User: I have a 69-residue minibinder aimed at a bacterial glycolipid-binding domain-containing protein, and I want to know which substitutions improve it.
Target sequence: MADTILWRSMDEPGHEAVRLERGADGWILRGTAVLLHEGRACRLDYTVRTDEAWRSTGARVQGWMGDEPVDVTIAVGADGHWTLNGAEVPEVAGCVDVDLNFSPSTNLLPIRRLGLDVGGEGEVHAAWLRFPSFRLERLQQTYRRTGELSYRYESADGAFMRDLDVNAAGLVTRYPGLWEAEPVGG
Starting binder sequence: KRRLELKKMYFHGVYVFFLTDLDTKKVVVPAEIKASQSPVDRYKKALEELYGKLKDKGIDDDIEIKISD

Modelled complex:
Amino acid sequence: MADTILWRSMDEPGHEAVRLERGADGWILRGTAVLLHEGRACRLDYTVRTDEAWRSTGARVQGWMGDEPVDVTIAVGADGHWTLNGAEVPEVAGCVDVDLNFSPSTNLLPIRRLGLDVGGEGEVHAAWLRFPSFRLERLQQTYRRTGELSYRYESADGAFMRDLDVNAAGLVTRYPGLWEAEPVGG
Amino acid sequence: KRRLELKKMYFHGVYVFFLTDLDTKKVVVPAEIKASQSPVDRYKKALEELYGKLKDKGIDDDIEIKISD
């Protein structure tokens, strides 16, 4: 069963653990990232929630970056309106997926939602929680399923592209040069 | 005169610097710089790489670059 993962950061020191949980009305990603970013030690605890069809319904990120506290709440209602700490963010209206910029965990969301066949491709409009600012912005992405457990991810109009490996649950196991799943009990 | 915009985005431990054509809205050239590099060094290395890539594409004269966040 591949419902948990531990990632190692490939550049600055860091690890992140995540668990995919079945909730009452959908799914929950629950995780913790401990990382160094531009000389600051960071601890970020998060939850991301979805409905049964993998559409994001909310997220919470709590912790700190050096001396700065982090406490961010994202909500999206059935009407497709998003809020960040209670304030509406019109820029991301109609977006479907939360994408946590600091984490490889949320790539699972469009992977499960799109349900692509091998060779298939889909566009994603993510509500992108930027790191380290924690502003919520719109990010257009493309996923192409290149194999049973592999995807071509693109964003920024092709300026950023990676061939991702995933496990059977859709959690990233290799994000080339950036994150790699640690081996867990054989 | 070709008008370009320099943008920077963070992606999982790298900064992607890229020049976008202001008329077509397409990315012309990108550069990836490790987040572990100092801020000053990141900008310097990114500009050197972007300019080199522009030159390789034959876009090395008559350009105007706008910087934005």
What does the site look like, and how does the binder sit on it?

Model: Everything here, structures and outcomes alike, is computed rather than measured: the rankings are in silico predictions of binding, read from how a model scores the interface. Whether any of these designs really binds is unknown.

The target offers a greasy, aromatic patch (W128, F160, Y175, L178, W179) edged by charge: acidic D11, E12, E38, D99 and D157, and basic R130 and R162. On the binder, strand 1 lays M9, Y10 and F11 over W128, H37, F131 and F160. H12, in the loop after it, reaches the target's N101, Y175 and W179. Strand 2 adds V14, Y15, V16 and F18. Binder E32 pairs with target R162, R42 on helix 1 pairs with target E38, and the backbone of A35 and S36 hydrogen-bonds to target D11.

User: Start with strand 1. Is the M9D variant worse at binding the target than the incumbent, which for now is the starting design?

Model: No, it is predicted to be equivalent, so the starting design stays the incumbent. M9 packs against the target's W128. D9 still touches W128 and adds a salt bridge with R130. Perhaps the new charge pairing roughly offsets the loss of a greasy side chain.

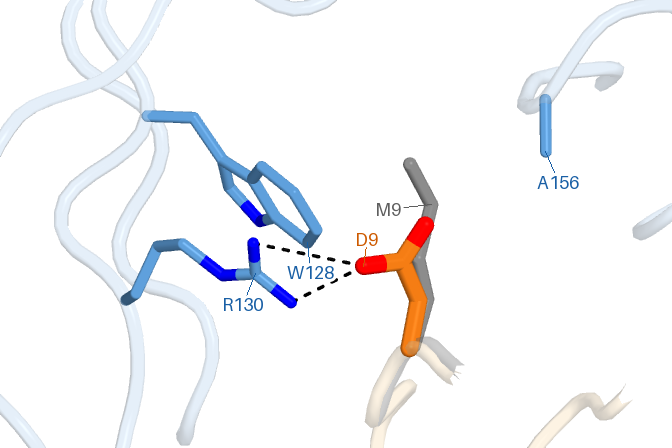
Close-up of M9D, with the old side chain in gray, the new one in orange, and target residues W128, R130 and A156 in blue. Throughout, dashed lines are the polar contacts of just the one model drawn; the text follows the consensus of the predictions, so the two can differ.

User: Next, the loop just before helix 1. I would like to know, if possible, whether the A35L variant should be considered a downgrade from the incumbent.

Model: No, the prediction makes it an upgrade, and A35L is carried forward. A35 offers only a backbone hydrogen bond to target D11. L35 keeps that bond and also packs against the target's E12 and H37. The likely reason is size: leucine covers surface that alanine is too small to reach. Binder H12 also shifts its contacts a little, now hydrogen-bonding to the backbone of S103 rather than N101.

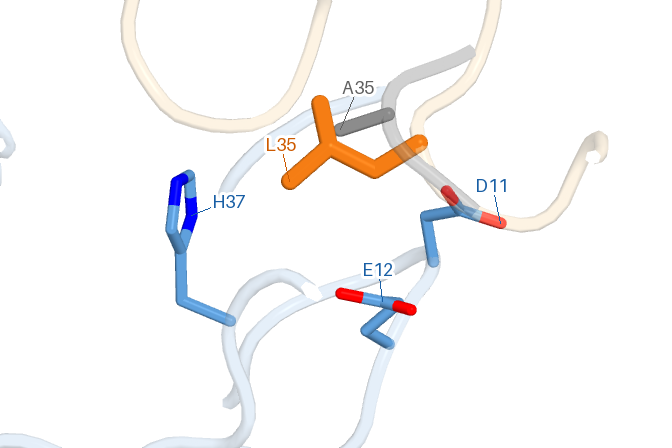
Close-up of A35L with target residues D11, E12 and H37.

User: I'm planning to introduce H12K, in the loop between strands 1 and 2. What happens to binding?

Model: Binding is predicted to increase, and H12K joins the incumbent. H12 hydrogen-bonds to Y175 and the backbone of S103, and packs on F160, Y175 and L178. K12 gives up the packing on F160 and L178, but forms a salt bridge with D99 and hydrogen-bonds to the backbone of L100 and S103. Its own backbone also bonds with N101 and W179. A positive charge facing D99 plausibly accounts for the gain.

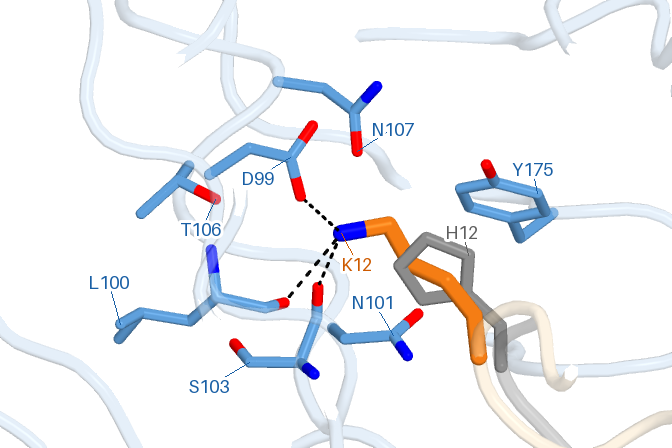
Close-up of H12K with target residues D99, L100, N101, S103, T106, N107 and Y175.

User: Now four substitutions together: M9W and F11V on strand 1, K12H in the loop after it, and S36H just before helix 1. Is this variant worse at binding the target than the incumbent?

Model: Yes, it is predicted to be far worse, and the incumbent is unchanged. W9 gains contacts, adding L139, S155 and A156 to W128. The other three lose some. V11 keeps F160 but drops the W128 and A156 that F11 covers. H12 gives up the D99 salt bridge and touches L178 and W179 instead. H36 keeps a hydrogen bond to D11 but not the backbone bonds to D11 and E12. Losing the charge pair at position 12 fits the earlier gain from lysine, though the bundle cannot show how much each substitution costs.

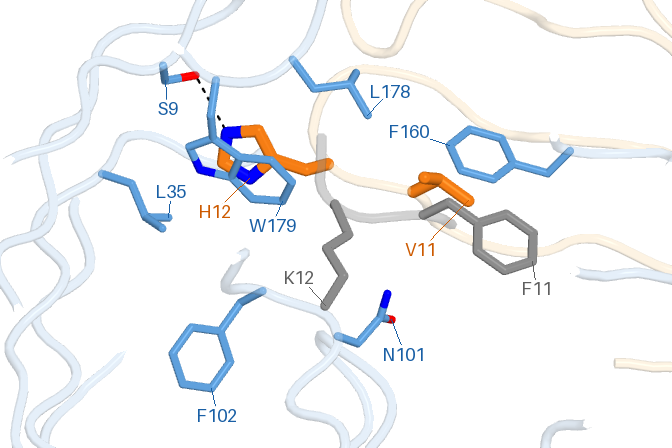
Close-up of K12H and F11V with target residues S9, L35, N101, F102, F160, L178 and W179.

User: Another set of four: V16L on strand 2, V27I in the loop that follows, E32D on strand 3 and R42K on helix 1. I would like to know whether this variant should be considered a downgrade from the incumbent.

Model: Yes, a large downgrade by prediction, so the incumbent holds. In the incumbent, V16 packs on A159 and F160, V27 packs on D157 and A159 and bonds to D157 through its backbone, E32 pairs with R162, and R42 pairs with E38. For the variant, the model does not settle on a trustworthy placement, so there are no new contacts to compare. Each swap keeps the general character of its side chain, and the size of the drop remains unexplained.

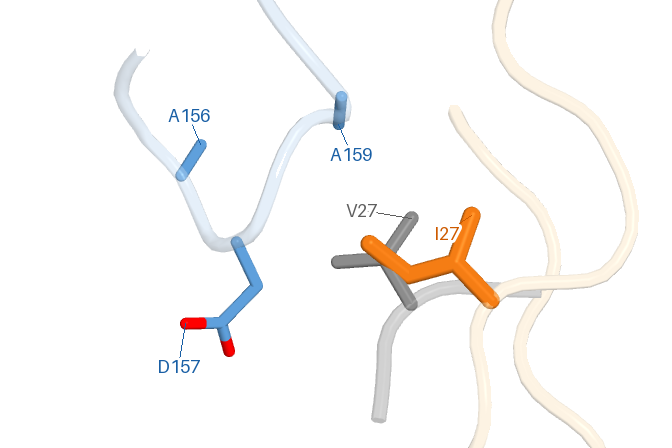
Close-up of V27I with target residues A156, D157 and A159.

User: I'm planning to introduce K12R, L35P, R42K and D69E, the last of these at the binder's C-terminal end. What happens to binding?

Model: Binding is predicted to decrease, and the incumbent stays. R12 does much of what K12 does: it keeps the D99 salt bridge, loses the bond to the L100 backbone, and adds hydrogen bonds to T106 and N107. K42 still pairs with E38, and position 69 touches nothing in either version. P35 is the clearest loss, since the backbone bond to D11 disappears and only loose contact with the target remains. Proline's backbone has less hydrogen-bonding capacity than leucine's, which may contribute, but the four changes were not separated.

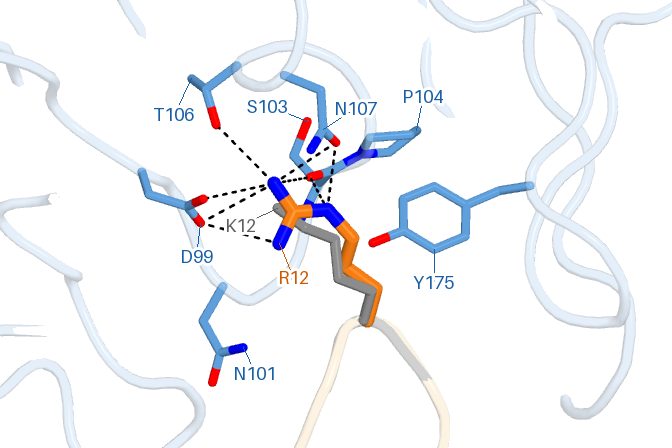
Close-up of K12R with target residues D99, N101, S103, P104, T106, N107 and Y175.

User: Consider K1M at the N-terminus, M9D and Y10F on strand 1, and F18Y on strand 2. Is this variant worse at binding the target than the incumbent?

Model: No, it is predicted to be better, and all four substitutions are carried forward. D9 again keeps W128 and adds the salt bridge with R130. F10 still packs on H37 and F131 and keeps its backbone bond to N101, losing only the packing on N101. Y18 stays on A159 as F18 did, and position 1 touches nothing before or after. Nearby, F11 gains L139 and binder L35 gains H37. The R130 pairing is the most visible new contact, yet M9D alone was level with the starting design, so the credit cannot be assigned to any one change.

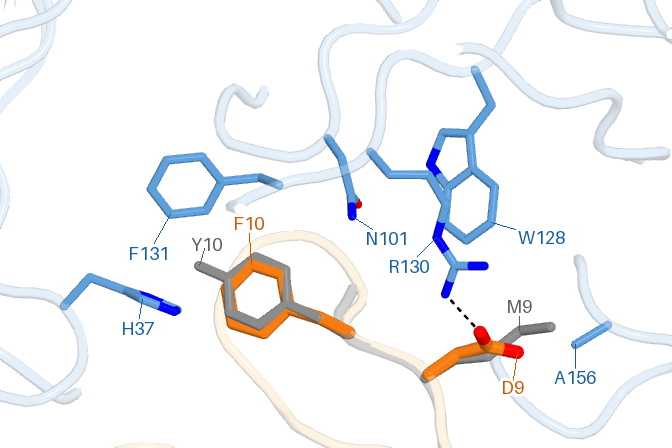
Close-up of Y10F and M9D with target residues H37, N101, W128, R130, F131 and A156.

User: Next to K12 sits a glycine. I would like to know whether the G13Y variant should be considered a downgrade from the incumbent.

Model: Yes, a severe downgrade by prediction, and G13 stays. The glycine only grazes D11 and L178. Y13 looks busier, packing on F102, F131 and W179 and hydrogen-bonding to the F102 backbone. Meanwhile K12 loses its mutual backbone bonding with N101, its backbone bond to W179 and its packing on S103. The bulk of tyrosine probably disturbs its valuable neighbor, so the new contacts come at a high price.

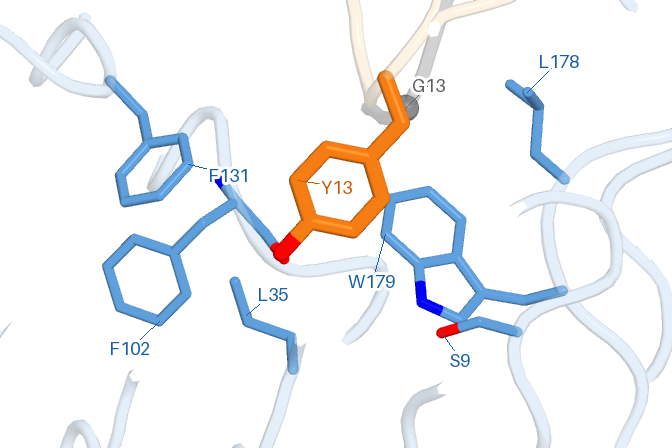
Close-up of G13Y with target residues S9, L35, F102, F131, L178 and W179.

User: I'm planning to introduce K26D, in the loop after strand 2. What happens to binding?

Model: Binding is predicted to decrease, so K26 is kept. K26 has only a marginal contact with target D157, and D26 has no steady contact at all. The likeliest reason is charge: the swap replaces a positive side chain near an acidic residue with a negative one.

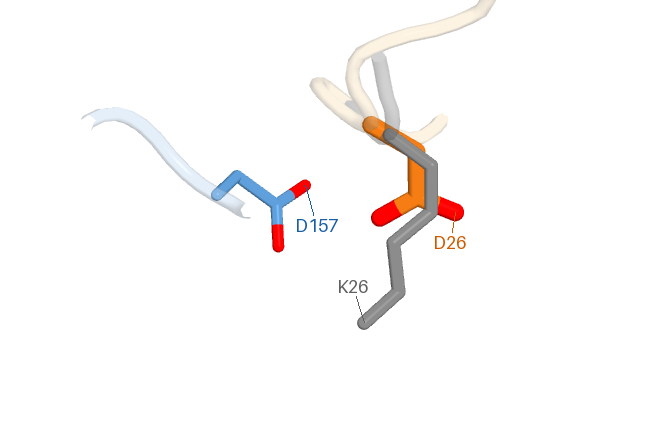
Close-up of K26D with target residue D157.

User: In the same loop, is the D23E variant worse at binding the target than the incumbent?

Model: No, it is predicted to be equivalent, and the incumbent is retained. Neither D23 nor E23 has a steady contact with the target, and the charge is the same, so little change is unsurprising.

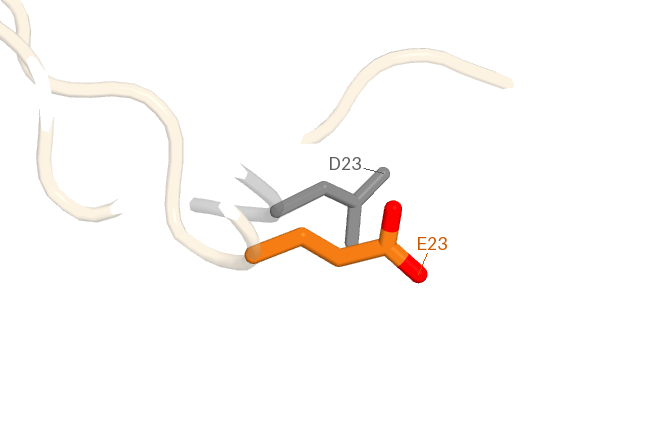
Close-up of D23E, with no target residue close enough to be drawn.

User: Now K12W, V27M, S36H and R42N together. I would like to know whether this variant should be considered a downgrade from the incumbent.

Model: Yes, a large downgrade by prediction, and none of the four is adopted. W12 packs on the target's L35, L178 and W179, but the D99 salt bridge and the hydrogen bonds around it are gone. M27 keeps V27's contacts and adds G158. H36 loses the backbone bonds to D11 and E12, and N42 no longer reaches E38. Two salt bridges vanish at once, which probably matters, though their separate costs are not resolved.

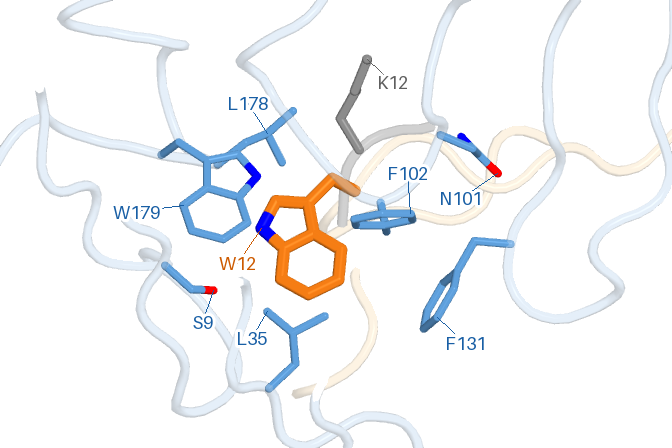
Close-up of K12W with target residues S9, L35, N101, F102, F131, L178 and W179.

User: I'm planning to introduce L22M, again in the loop after strand 2. What happens to binding?

Model: Binding is predicted to stay put, and L22 remains. Neither side chain has a steady contact with the target, and both are greasy and similar in size.

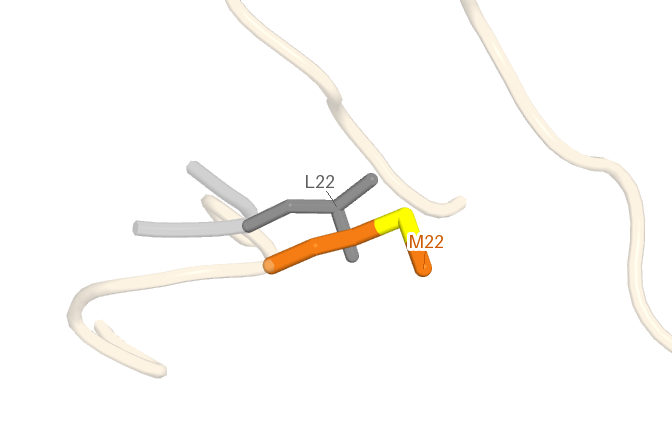
Close-up of L22M, with no target residue close enough to be drawn.

User: On helix 1, is the D56E variant worse at binding the target than the incumbent?

Model: No, the prediction is again equivalence, with no change of incumbent. Position 56 has no steady target contact in either version, and the negative charge is preserved.

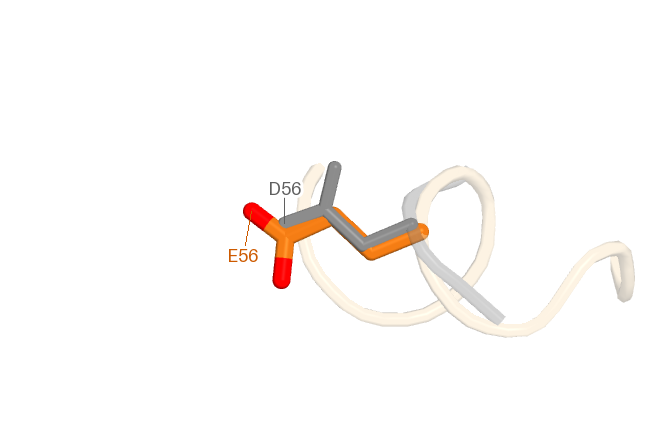
Close-up of D56E, with no target residue close enough to be drawn.

User: Back to strand 1, with D9W, F10I and F11I, plus S36K before helix 1. I would like to know whether this variant should be considered a downgrade from the incumbent.

Model: Yes, a steep downgrade by prediction, and the incumbent stands. W9 covers W128, L139, S155, A156 and F160 but gives up the salt bridge with R130. I10 keeps its backbone bond to N101 and loses H37 and F131. I11 keeps F160 and moves onto Y175, L178 and W179, leaving W128. K36 has no steady contact. The whole binder shifts, and K12 loses D99. Swapping two aromatic side chains for isoleucine may weaken the grip on this aromatic surface, but the bundle leaves that unproven.

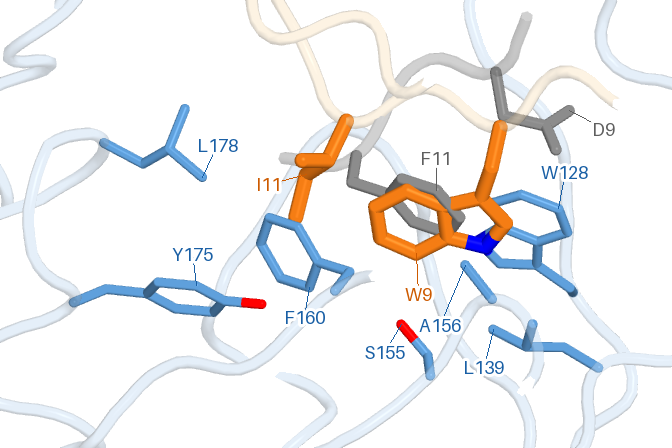
Close-up of F11I and D9W with target residues W128, L139, S155, A156, F160, Y175 and L178.

User: I'm planning to introduce R42E on helix 1. What happens to binding?

Model: Binding is predicted to decrease sharply, so R42 is kept. R42 forms a salt bridge with target E38, whereas E42 sets a second negative charge beside it. Replacing attraction with repulsion is the natural explanation. Some neighboring contacts go too, including K34 on D11 and binder L35 on E38.

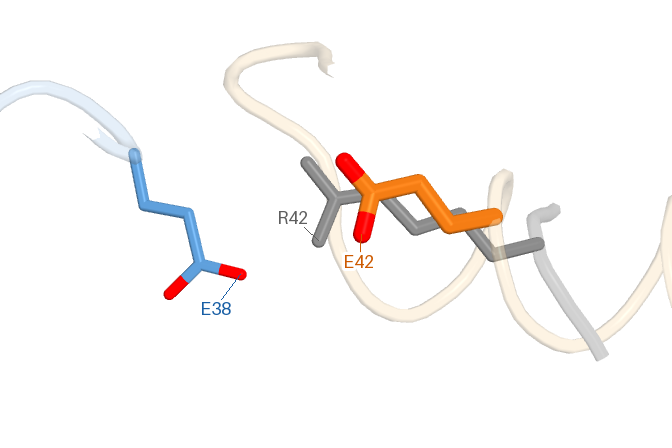
Close-up of R42E with target residue E38.

User: Consider K12E and G13N in the loop after strand 1, Y15H on strand 2 and S36D before helix 1. Is this variant worse at binding the target than the incumbent?

Model: Yes, it is predicted to be far worse, and the incumbent is unchanged. The incumbent relies on K12 pairing with D99, Y15 hydrogen-bonding to E38, and S36 bonding to D11 and E12. The variant has no reliably predicted placement, so its own contacts cannot be read. K12E and S36D would bring negative charge toward acidic parts of the target, a plausible but unseparated cause.

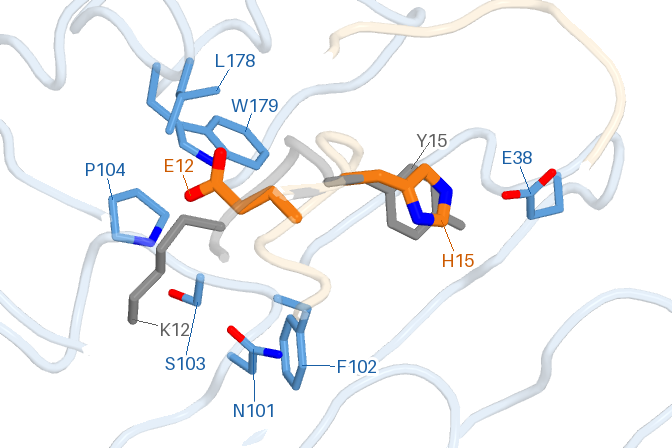
Close-up of K12E and Y15H, the variant laid onto the earlier design's pose, with target residues E38, N101, F102, S103, P104, L178 and W179.

User: Which design stands as the best overall, and how does it compare with the start?

Model: It is the variant carrying K1M, M9D, Y10F, H12K, F18Y and A35L, predicted to be far better than the starting design.
Final binder sequence: MRRLELKKDFFKGVYVFYLTDLDTKKVVVPAEIKLSQSPVDRYKKALEELYGKLKDKGIDDDIEIKISD

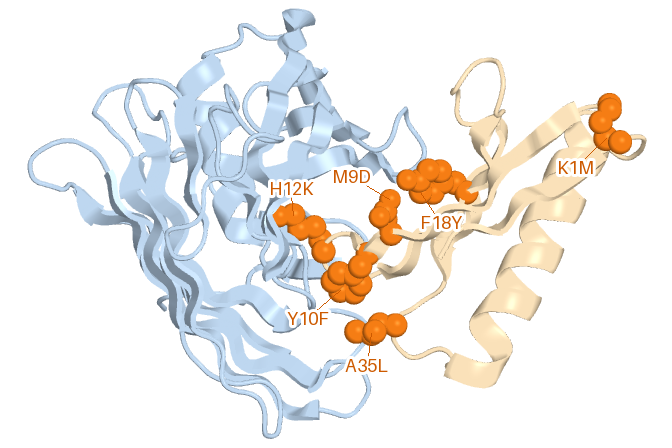
The whole final complex, with the target in pale blue, the binder in pale orange, and the side chains that differ from the start as orange spheres.

User: So what does this target want from a binder?

Model: The predictions favor matching its charges while keeping its aromatic patch covered. Position 12 is central: lysine, paired with D99, beats histidine in a direct comparison, and the sets containing arginine, tryptophan or glutamate there all lose. Position 42 wants a positive charge facing E38. Glutamate alone is very costly there; lysine can keep the pairing, but appears only in losing sets.

At position 35, leucine beats alanine, while proline is doubtful. Position 13 favors glycine, since a bulky tyrosine disturbs K12. Position 26 should not be made acidic, so close to D157.

On strand 1, phenylalanine at 10 and 11 covers H37, F131, W128 and F160; the smaller or branched replacements occur only in losing sets. Position 9 accepts methionine or aspartate, the latter pairing with R130, while tryptophan has yet to appear in a winning set. Keeping S36, Y15, V16, V27 and E32 is the cautious choice, as their replacements were never tested alone.

Avoid negative charge near D11, E12, E38, D99 and D157, and save it for R130 and R162. Don't count contacts alone: several losing variants gained packing while giving up salt bridges or backbone bonds. Conservative swaps at 22, 23 and 56, away from the interface, are expected to change little.